Q: What chemical problem does this site on endoribonuclease YbeY, from Candidatus Mycoplasma haemohominis, pose for a nanobody?

A: Oily and charged side chains lie close together across helices, strands and loops. A binder has to cover that surface while replacing the hydrogen bonds that polar groups otherwise make with water. All structures and outcomes here are computed, and none comes from an experiment.

Q: The sequences, numbered sequentially rather than by an antibody scheme, are these.

Target: MDNYLERIFLIFLNRFNLINRKLFVEIGIFEADVIRKLNKRYRGKDLETDVLSFPMEPQSGEKLLGAVYFCYSIIENKYEDVLFGFCFLFAHSLLHLIGYEHNEEMFSIQDEIIREVFE

Starting nanobody: QVQLVESGGGLVQAGGSLRLSCAASGFLFNIDKYRWYRQAPGKEREWVAAIYPSDGSTYYADSVKGRFTISRDNAKNTVYLQMNSLKPEDTAVYYCNVLEKKTPYLYLGYWGQGTQVTVSA

Structure prediction before any mutation:
Amino acid sequence: MDNYLERIFLIFLNRFNLINRKLFVEIGIFEADVIRKLNKRYRGKDLETDVLSFPMEPQSGEKLLGAVYFCYSIIENKYEDVLFGFCFLFAHSLLHLIGYEHNEEMFSIQDEIIREVFE
Amino acid sequence: QVQLVESGGGLVQAGGSLRLSCAASGFLFNIDKYRWYRQAPGKEREWVAAIYPSDGSTYYADSVKGRFTISRDNAKNTVYLQMNSLKPEDTAVYYCNVLEKKTPYLYLGYWGQGTQVTVSA
């Protein structure tokens, strides 16, 4: 799984001309109770969700794009192919981290990234 | 399976001291940094301190500078938070966080379940 997520991140960085910025992203895989606690704090919602993404407080000199936290059990239940589920949600989350909102352009870019990683 | 276990919390009077520990069990190969966060009742979780094992550098939130010291013991895979001159506003659940470098681009975060610190006036 880590190899696929790294490929998605590299495709994303290249598409947005960010490859030379030395960026990294924090990921986490958690159970639903942990995600619900994190969602309540960061999003103001007490909801289950398959993925959370948010900016992290940068520390001096860090090139952190943000954090993407997955709920394993929700992804497993929602997607027949769990690997595809993680990849789909990761690409989605990266676009949110750079300011995209849900619209046709965002979904088109997400689809392009996913097609490229699975060829 | 990686687990982080915080300990050392408790009830202490203002002006007192506590030392928190965070022991990591399981396999953590390439630790980028250890972090302490805290969350007071009704407030957002806030960053407190960080230590980088690569060079031993340390960083602190302004609210704790000069009072708190983060340190680690390489041999025991344990990080500490020494808290001195405690104030009632330091009352919170304290969380340990470890950031593991998986690749140059992907870092994996681990969280403990927290330890309660209560500072009475």
């Amino acid at each position: 799984m880590d190899n696929y997520l790294e490929r998605i991140f590299l495709i994303f960085l290249n598409r947005f001309n960010l490859i030379n910025r030395k960026l990294f992203v924090e990921i986490g895989i958690f159970e639903a109770d942990v995600i619900r606690k994190l969602n309540k704090r960061y999003r103001g919602k007490d909801l289950e969700t398959d993925v959370l993404s948010f900016p992290m407080e940068p520390q001096s000199g860090e090139k952190l794009l943000g954090a993407v936290y997955f709920c394993y059990s929700i992804i497993e239940n929602k997607y027949e192919d769990v690997l595809f589920g993680f990849c789909f949600l990761f690409a989605h989350s990266l676009l949110h981290l750079i300011g995209y909102e849900h619209n046709e352009e965002m979904f088109s870019i997400q689809d392009e990234i996913i097609r490229e990683v699975f060829e | 399976q990686v687990q982080l276990v915080e300990s050392g919390g408790g009830l202490v009077q203002a002006g007192g001291s506590l030392r928190l520990s965070c022991a990591a069990s399981g396999f953590l190969f390439n630790i980028d940094k250890y972090r302490w966060y805290r969350q007071a009742p009704g407030k957002e979780r806030e960053w407190v301190a960080a230590i980088y094992p690569s060079d031993g550098s340390t960083y602190y939130a302004d609210s704790v500078k000069g009072r708190f010291t983060i340190s680690r013991d390489n041999a025991k895979n344990t990080v500490y938070l020494q808290m001195n001159s405690l104030k009632p506003e330091d009352t919170a659940v304290y969380y340990c966080n470890v950031l593991e470098k998986k690749t140059p681009y992907l870092y994996l975060g681990y969280w403990g379940q927290g330890t309660q610190v209560t500072v009475s006036a």

How does the nanobody sit?

A: Its CDR3 loop pairs backbone to backbone with the target's strand at V25 and I27, and leans on the helix running from D2 to L13. In CDR1, K33 and R35 form salt bridges with the target's E62 and E26.

Q: Each variant is compared with the parent sequence, the best design so far, and every swap is in the nanobody. What does L106W do, where the CDR3 leucine rests on the target's D2, L5 and E6?

A: It is expected to be a weaker binder. No reliable pose emerges, perhaps because tryptophan is too bulky for the space beside the helix.

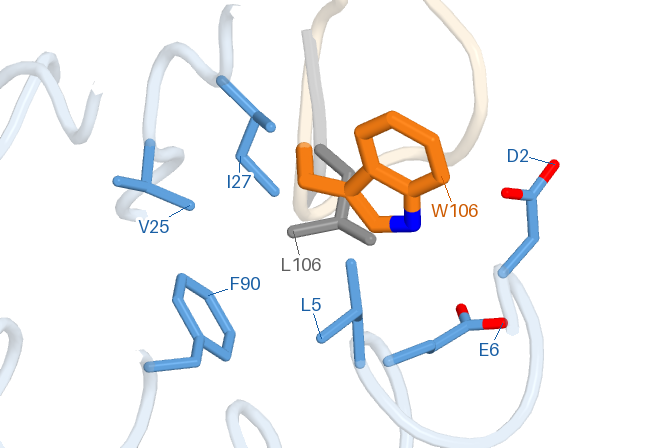
L106W near the target's D2, L5 and E6, with the old side chain gray, the new one orange and target residues blue. Each close-up shows one of several predicted models, with close polar atoms joined by dashes; a bond that most other predictions lack is treated as absent in the text.

Q: What about Y105W/L106V/Y107N, all in CDR3? Y105 covers the target's E6, F9, L10 and L13, and Y107 lies on F24. Both also pair with the strand.

A: A predicted loss, with no dependable pose. Three neighbours change shape together, so none can be singled out.

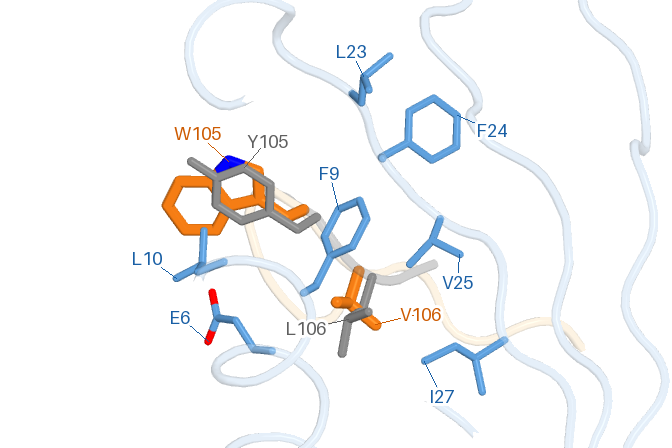
Y105W and L106V beside the target's E6, F9, L10 and V25.

Q: In Y52N/L106N/L108I, Y52 of CDR2 only grazes the target's E62, L106 meets the helix, and L108 of CDR3 touches I27. How does it fare?

A: Binding is predicted to weaken, and the placement is uncertain. Polar asparagine may cover the helix less well than leucine, though the other swaps could contribute.

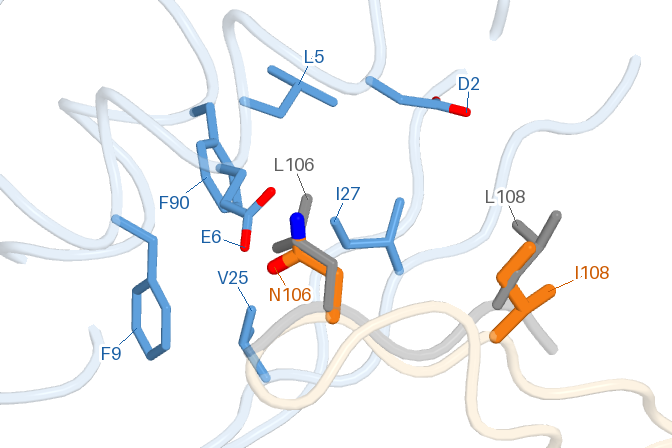
L106N and L108I near the target's L5, E6 and I27.

Q: L99F/T103S/L106E changes the CDR3 leucine against the target's E26, the threonine hydrogen-bonded to E6, and the leucine on the helix. What happens?

A: This is expected to be a weaker binder, without a trustworthy pose. A glutamate near the target's D2 and E6 could be repelled, but that swap is not isolated.

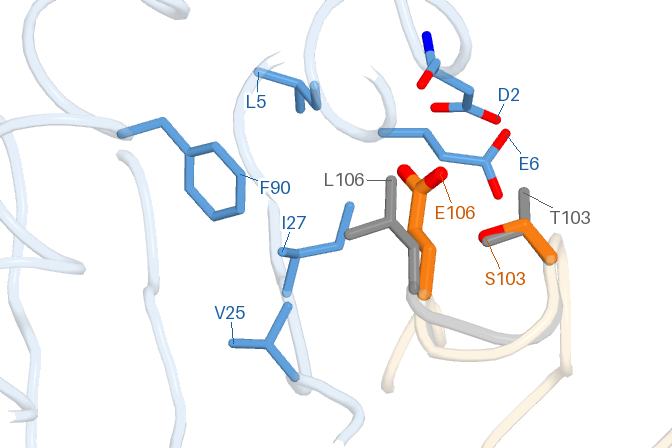
L106E and T103S near the target's D2, L5 and E6, with the variant laid onto the earlier design's pose.

Q: What about R35G, at the CDR1 arginine paired with the target's E26?

A: Predicted binding stays about the same, so the parent sequence is kept. Glycine makes no lasting contact. The salt bridge seems to add little here, perhaps because pairing the charges hardly repays stripping away their water.

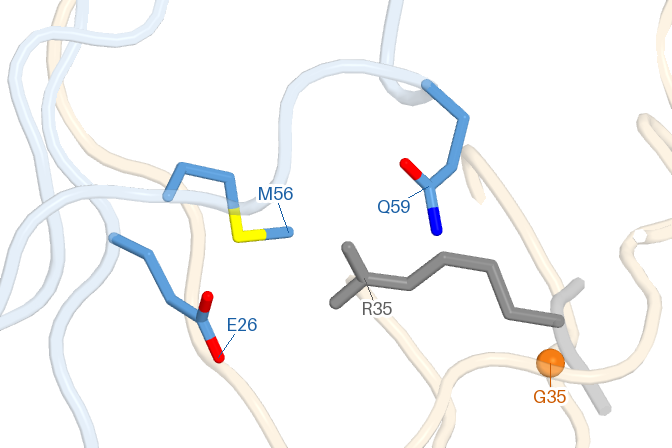
R35G near the target's E26, M56 and Q59.

Q: L106I/Y107W/G109Y alters the helix contact, the ring on the target's F24, and the CDR3 glycine whose backbone bonds to I27. What is the outcome?

A: A predicted loss, with no convincing pose. Added bulk and branching might disturb the strand pairing.

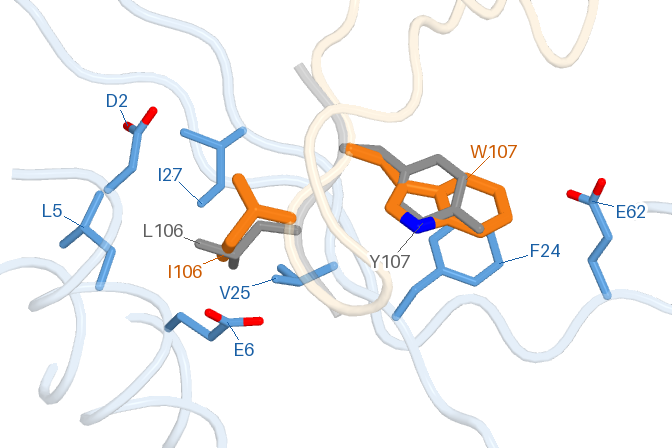
L106I and Y107W near the target's L5, E6, F24 and V25.

Q: And D32Y/K102R/Y107H? D32 in CDR1 has no steady partner, K102 in CDR3 just brushes the target's D2, and Y107 sits on F24 while pairing with V25 and I27.

A: This is expected to be a far stronger binder, and it becomes the parent sequence. Y32 lies against F24 and E62 and hydrogen-bonds to E62. R102 forms a salt bridge with D2, while H107 keeps the old contacts. The nanobody's K33, A50 and Y59 also pick up the target's Q59. New contacts at both ends of the site plausibly help, though the swaps share the credit.

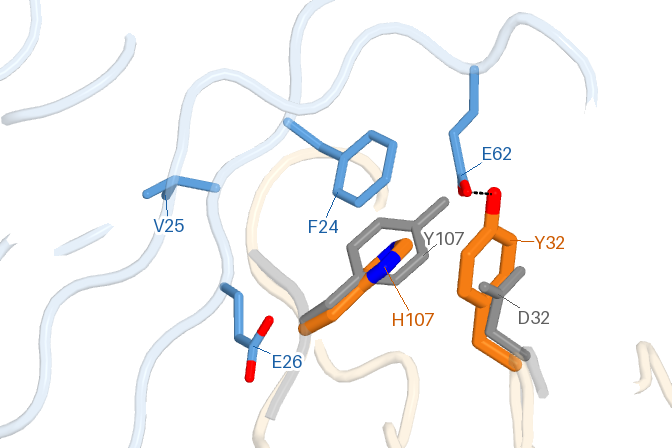
Y107H and D32Y with the target's F24, V25, E26 and E62.

Q: What does L99S do to the CDR3 position that leans on the target's E26?

A: It brings a large predicted loss, and the pose becomes unreliable. That single contact hardly explains so much. Leucine may also support the loop's shape.

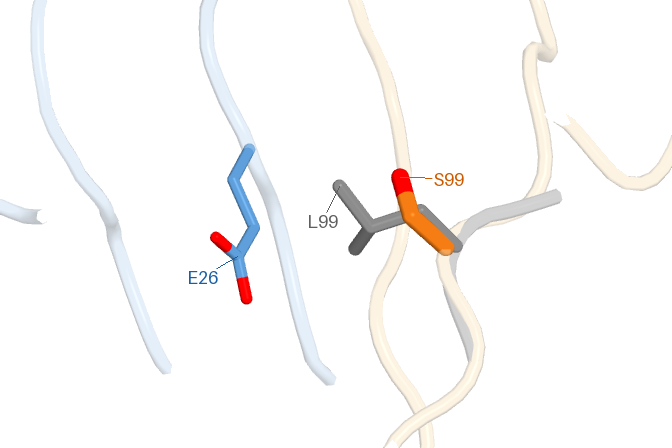
L99S beside the target's E26, with the variant laid onto the earlier design's pose.

Q: How about G109D, where glycine's backbone bonds to the target's I27?

A: The variant is expected to be a much weaker binder, with no credible pose. Aspartate would put a negative charge near the target's E26, so repulsion is a likely cause.

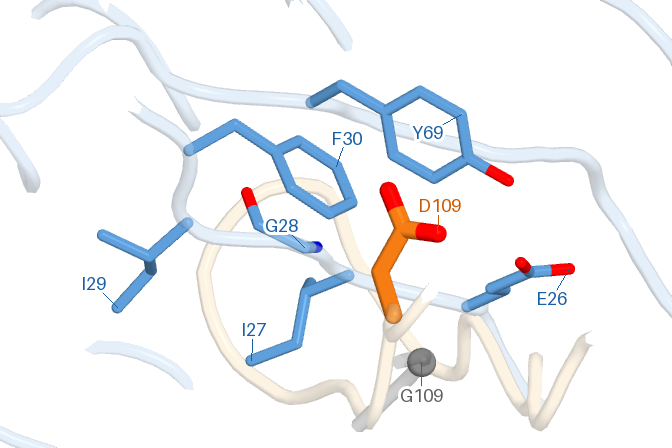
G109D near the target's E26, I27, F30 and Y69, with the variant laid onto the earlier design's pose.

Q: R35K/Y52A/T103V changes the partners of the target's E26 and E6. It also changes Y52, which now lies along the Q59, S60 and E62 loop, hydrogen-bonding to E62 and the backbone of Q59. What follows?

A: Predicted binding falls sharply, and no pose is dependable. Alanine and valine both lack the hydroxyls behind those hydrogen bonds, which may matter more than exchanging one positive residue for another.

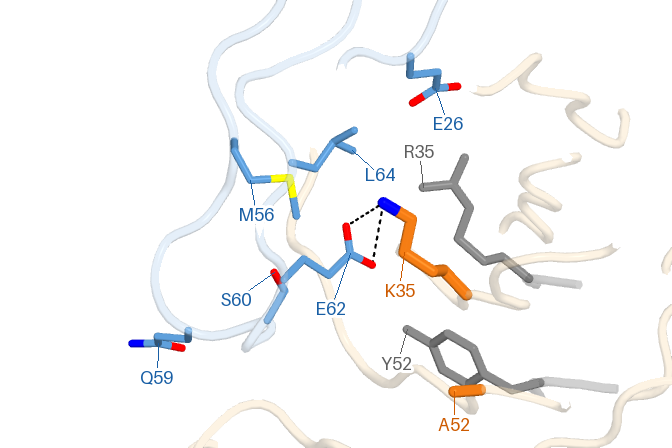
R35K and Y52A near the target's E26, Q59, S60 and E62.

Q: What of R35D/Y105H/G109L, at the bridge to the target's E26, the ring on the helix, and the glycine opposite I27?

A: A predicted loss. D35 has no steady partner. H105 hydrogen-bonds to E6 and still touches F9, but gives up L10 and L13. L109 keeps the backbone bond and reaches E26, F30 and Y69, while the nanobody's Y32 loses E62 and its R45 nears the like-charged R41 of the target. Reduced helix coverage and an acid near E26 could both be costly.

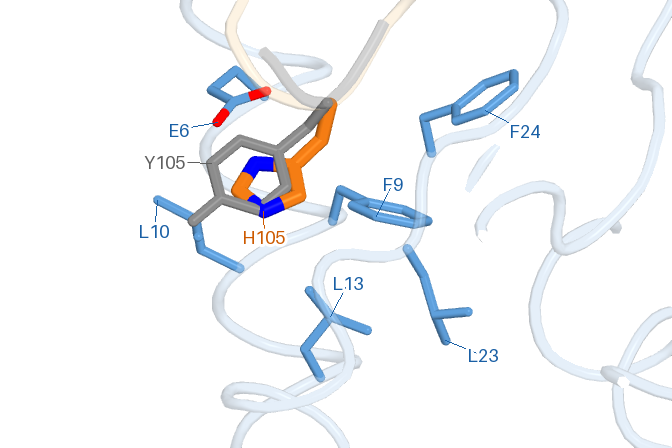
Y105H beside the target's E6, F9, L10 and L13.

Q: Y32S changes the CDR1 tyrosine that meets the target's F24 and E62. How does that go?

A: It is expected to be a far weaker binder. Serine holds neither partner, and nanobody contacts with the target's M56, Q59 and R41 disappear too. This lone swap suggests that a hydroxyl is not enough without the ring's reach and surface.

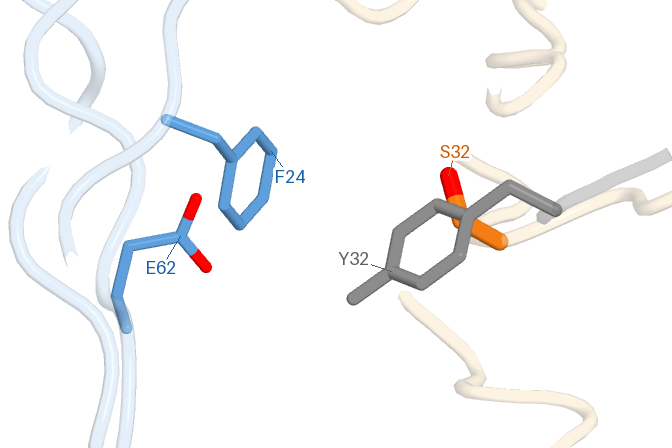
Y32S near the target's F24 and E62.

Q: In Y52E/R102Y/L108K, the old residues engage the target's Q59 to E62 loop, D2, and I27 with G28, respectively. What is the result?

A: A large predicted loss, leaving the placement unresolved. Any swap could be responsible: one puts an acid near E62, another removes the salt bridge to D2, and the third sets a charge against oily I27.

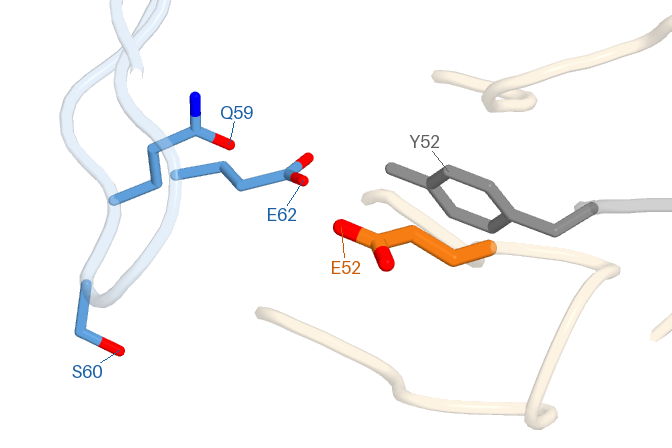
Y52E near the target's Q59, S60 and E62.

Q: And G109S, at the glycine bonded through its backbone to the target's I27?

A: That gives a predicted gain and becomes the parent sequence. Serine keeps the backbone bond and adds hydrogen bonds to the target's E26 and Y69, although framework contacts with the target's R41 and Y42 are lost. A small, neutral hydroxyl seems to suit these polar neighbours, where aspartate brings an unwelcome charge.

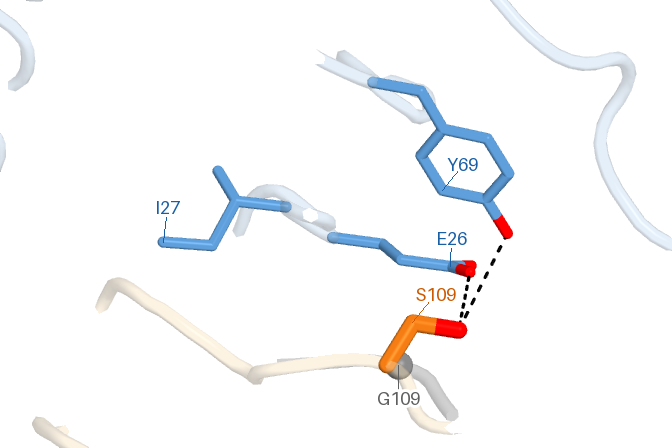
G109S with the target's E26, I27 and Y69.

Q: R35N/T103K/Y105W changes the bridge to the target's E26, the hydrogen bond to E6, and the ring spanning E6, F9, L10 and L13. How does it compare?

A: It is expected to be a much weaker binder. N35 has no steady contact, and K103 forms a salt bridge with E6. W105 hydrogen-bonds to E6 and touches L5, F9 and V25, but leaves L10 and L13. Meanwhile the nanobody's L106 loses all its helix contacts, suggesting that the larger residues unseat it.

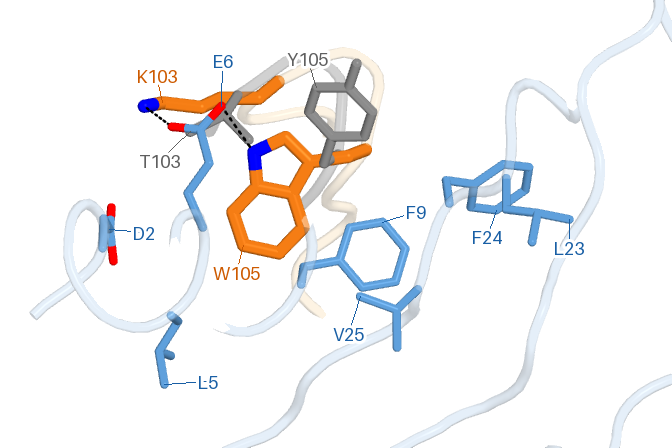
Y105W and T103K near the target's D2, L5, E6 and F9.

Q: What about Y59Q in CDR2, where the nanobody's tyrosine rests on the target's Q59?

A: Predicted binding is essentially unchanged, and tyrosine stays. Glutamine keeps the contact and adds a hydrogen bond to the backbone of the target's S60, which may merely replace one to water.

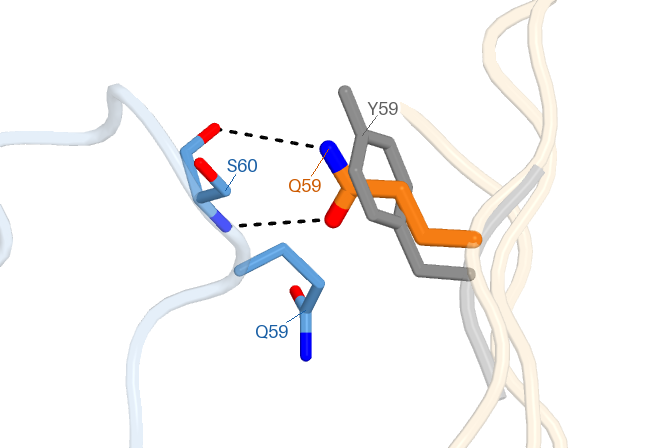
The nanobody's Y59Q beside the target's Q59 and S60.

Q: Which design is best overall?

A: The one carrying D32Y/K102R/Y107H/G109S. It is expected to be a far stronger binder than the start, and its interface is modelled with confidence.

Final nanobody: QVQLVESGGGLVQAGGSLRLSCAASGFLFNIYKYRWYRQAPGKEREWVAAIYPSDGSTYYADSVKGRFTISRDNAKNTVYLQMNSLKPEDTAVYYCNVLEKRTPYLHLSYWGQGTQVTVSA

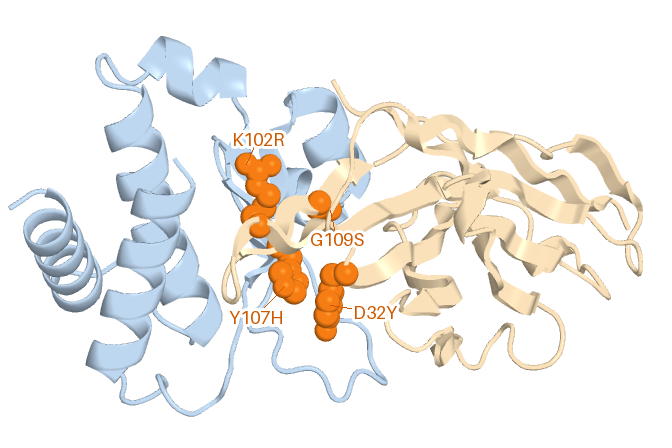
The whole final complex, with the target pale blue, the nanobody pale orange and side chains that differ from the start as orange spheres.

Q: What does this target want from a binder?

A: The predictions favor a CDR3 whose backbone at 105, 107 and 109 pairs with the target's V25 and I27. Against the helix they favor tyrosine at 105 and leucine at 106, with T103 bonding to E6 and R102 to D2. Along the strand, the best design has histidine at 107 and leucine at 108, though these, like 102, 103 and 105, are only varied in combination.

Single swaps give the clearest support to tyrosine at 32 for the target's F24 and E62, leucine at 99 and 106, and serine at 109 for E26 and Y69. The nanobody's K33 and Y52 also hold E62, while its positions 35 and 59 appear more tolerant. The predictions argue against acids facing the target's acids, extra bulk against the helix, and shrinking residue 32 or 99 to serine.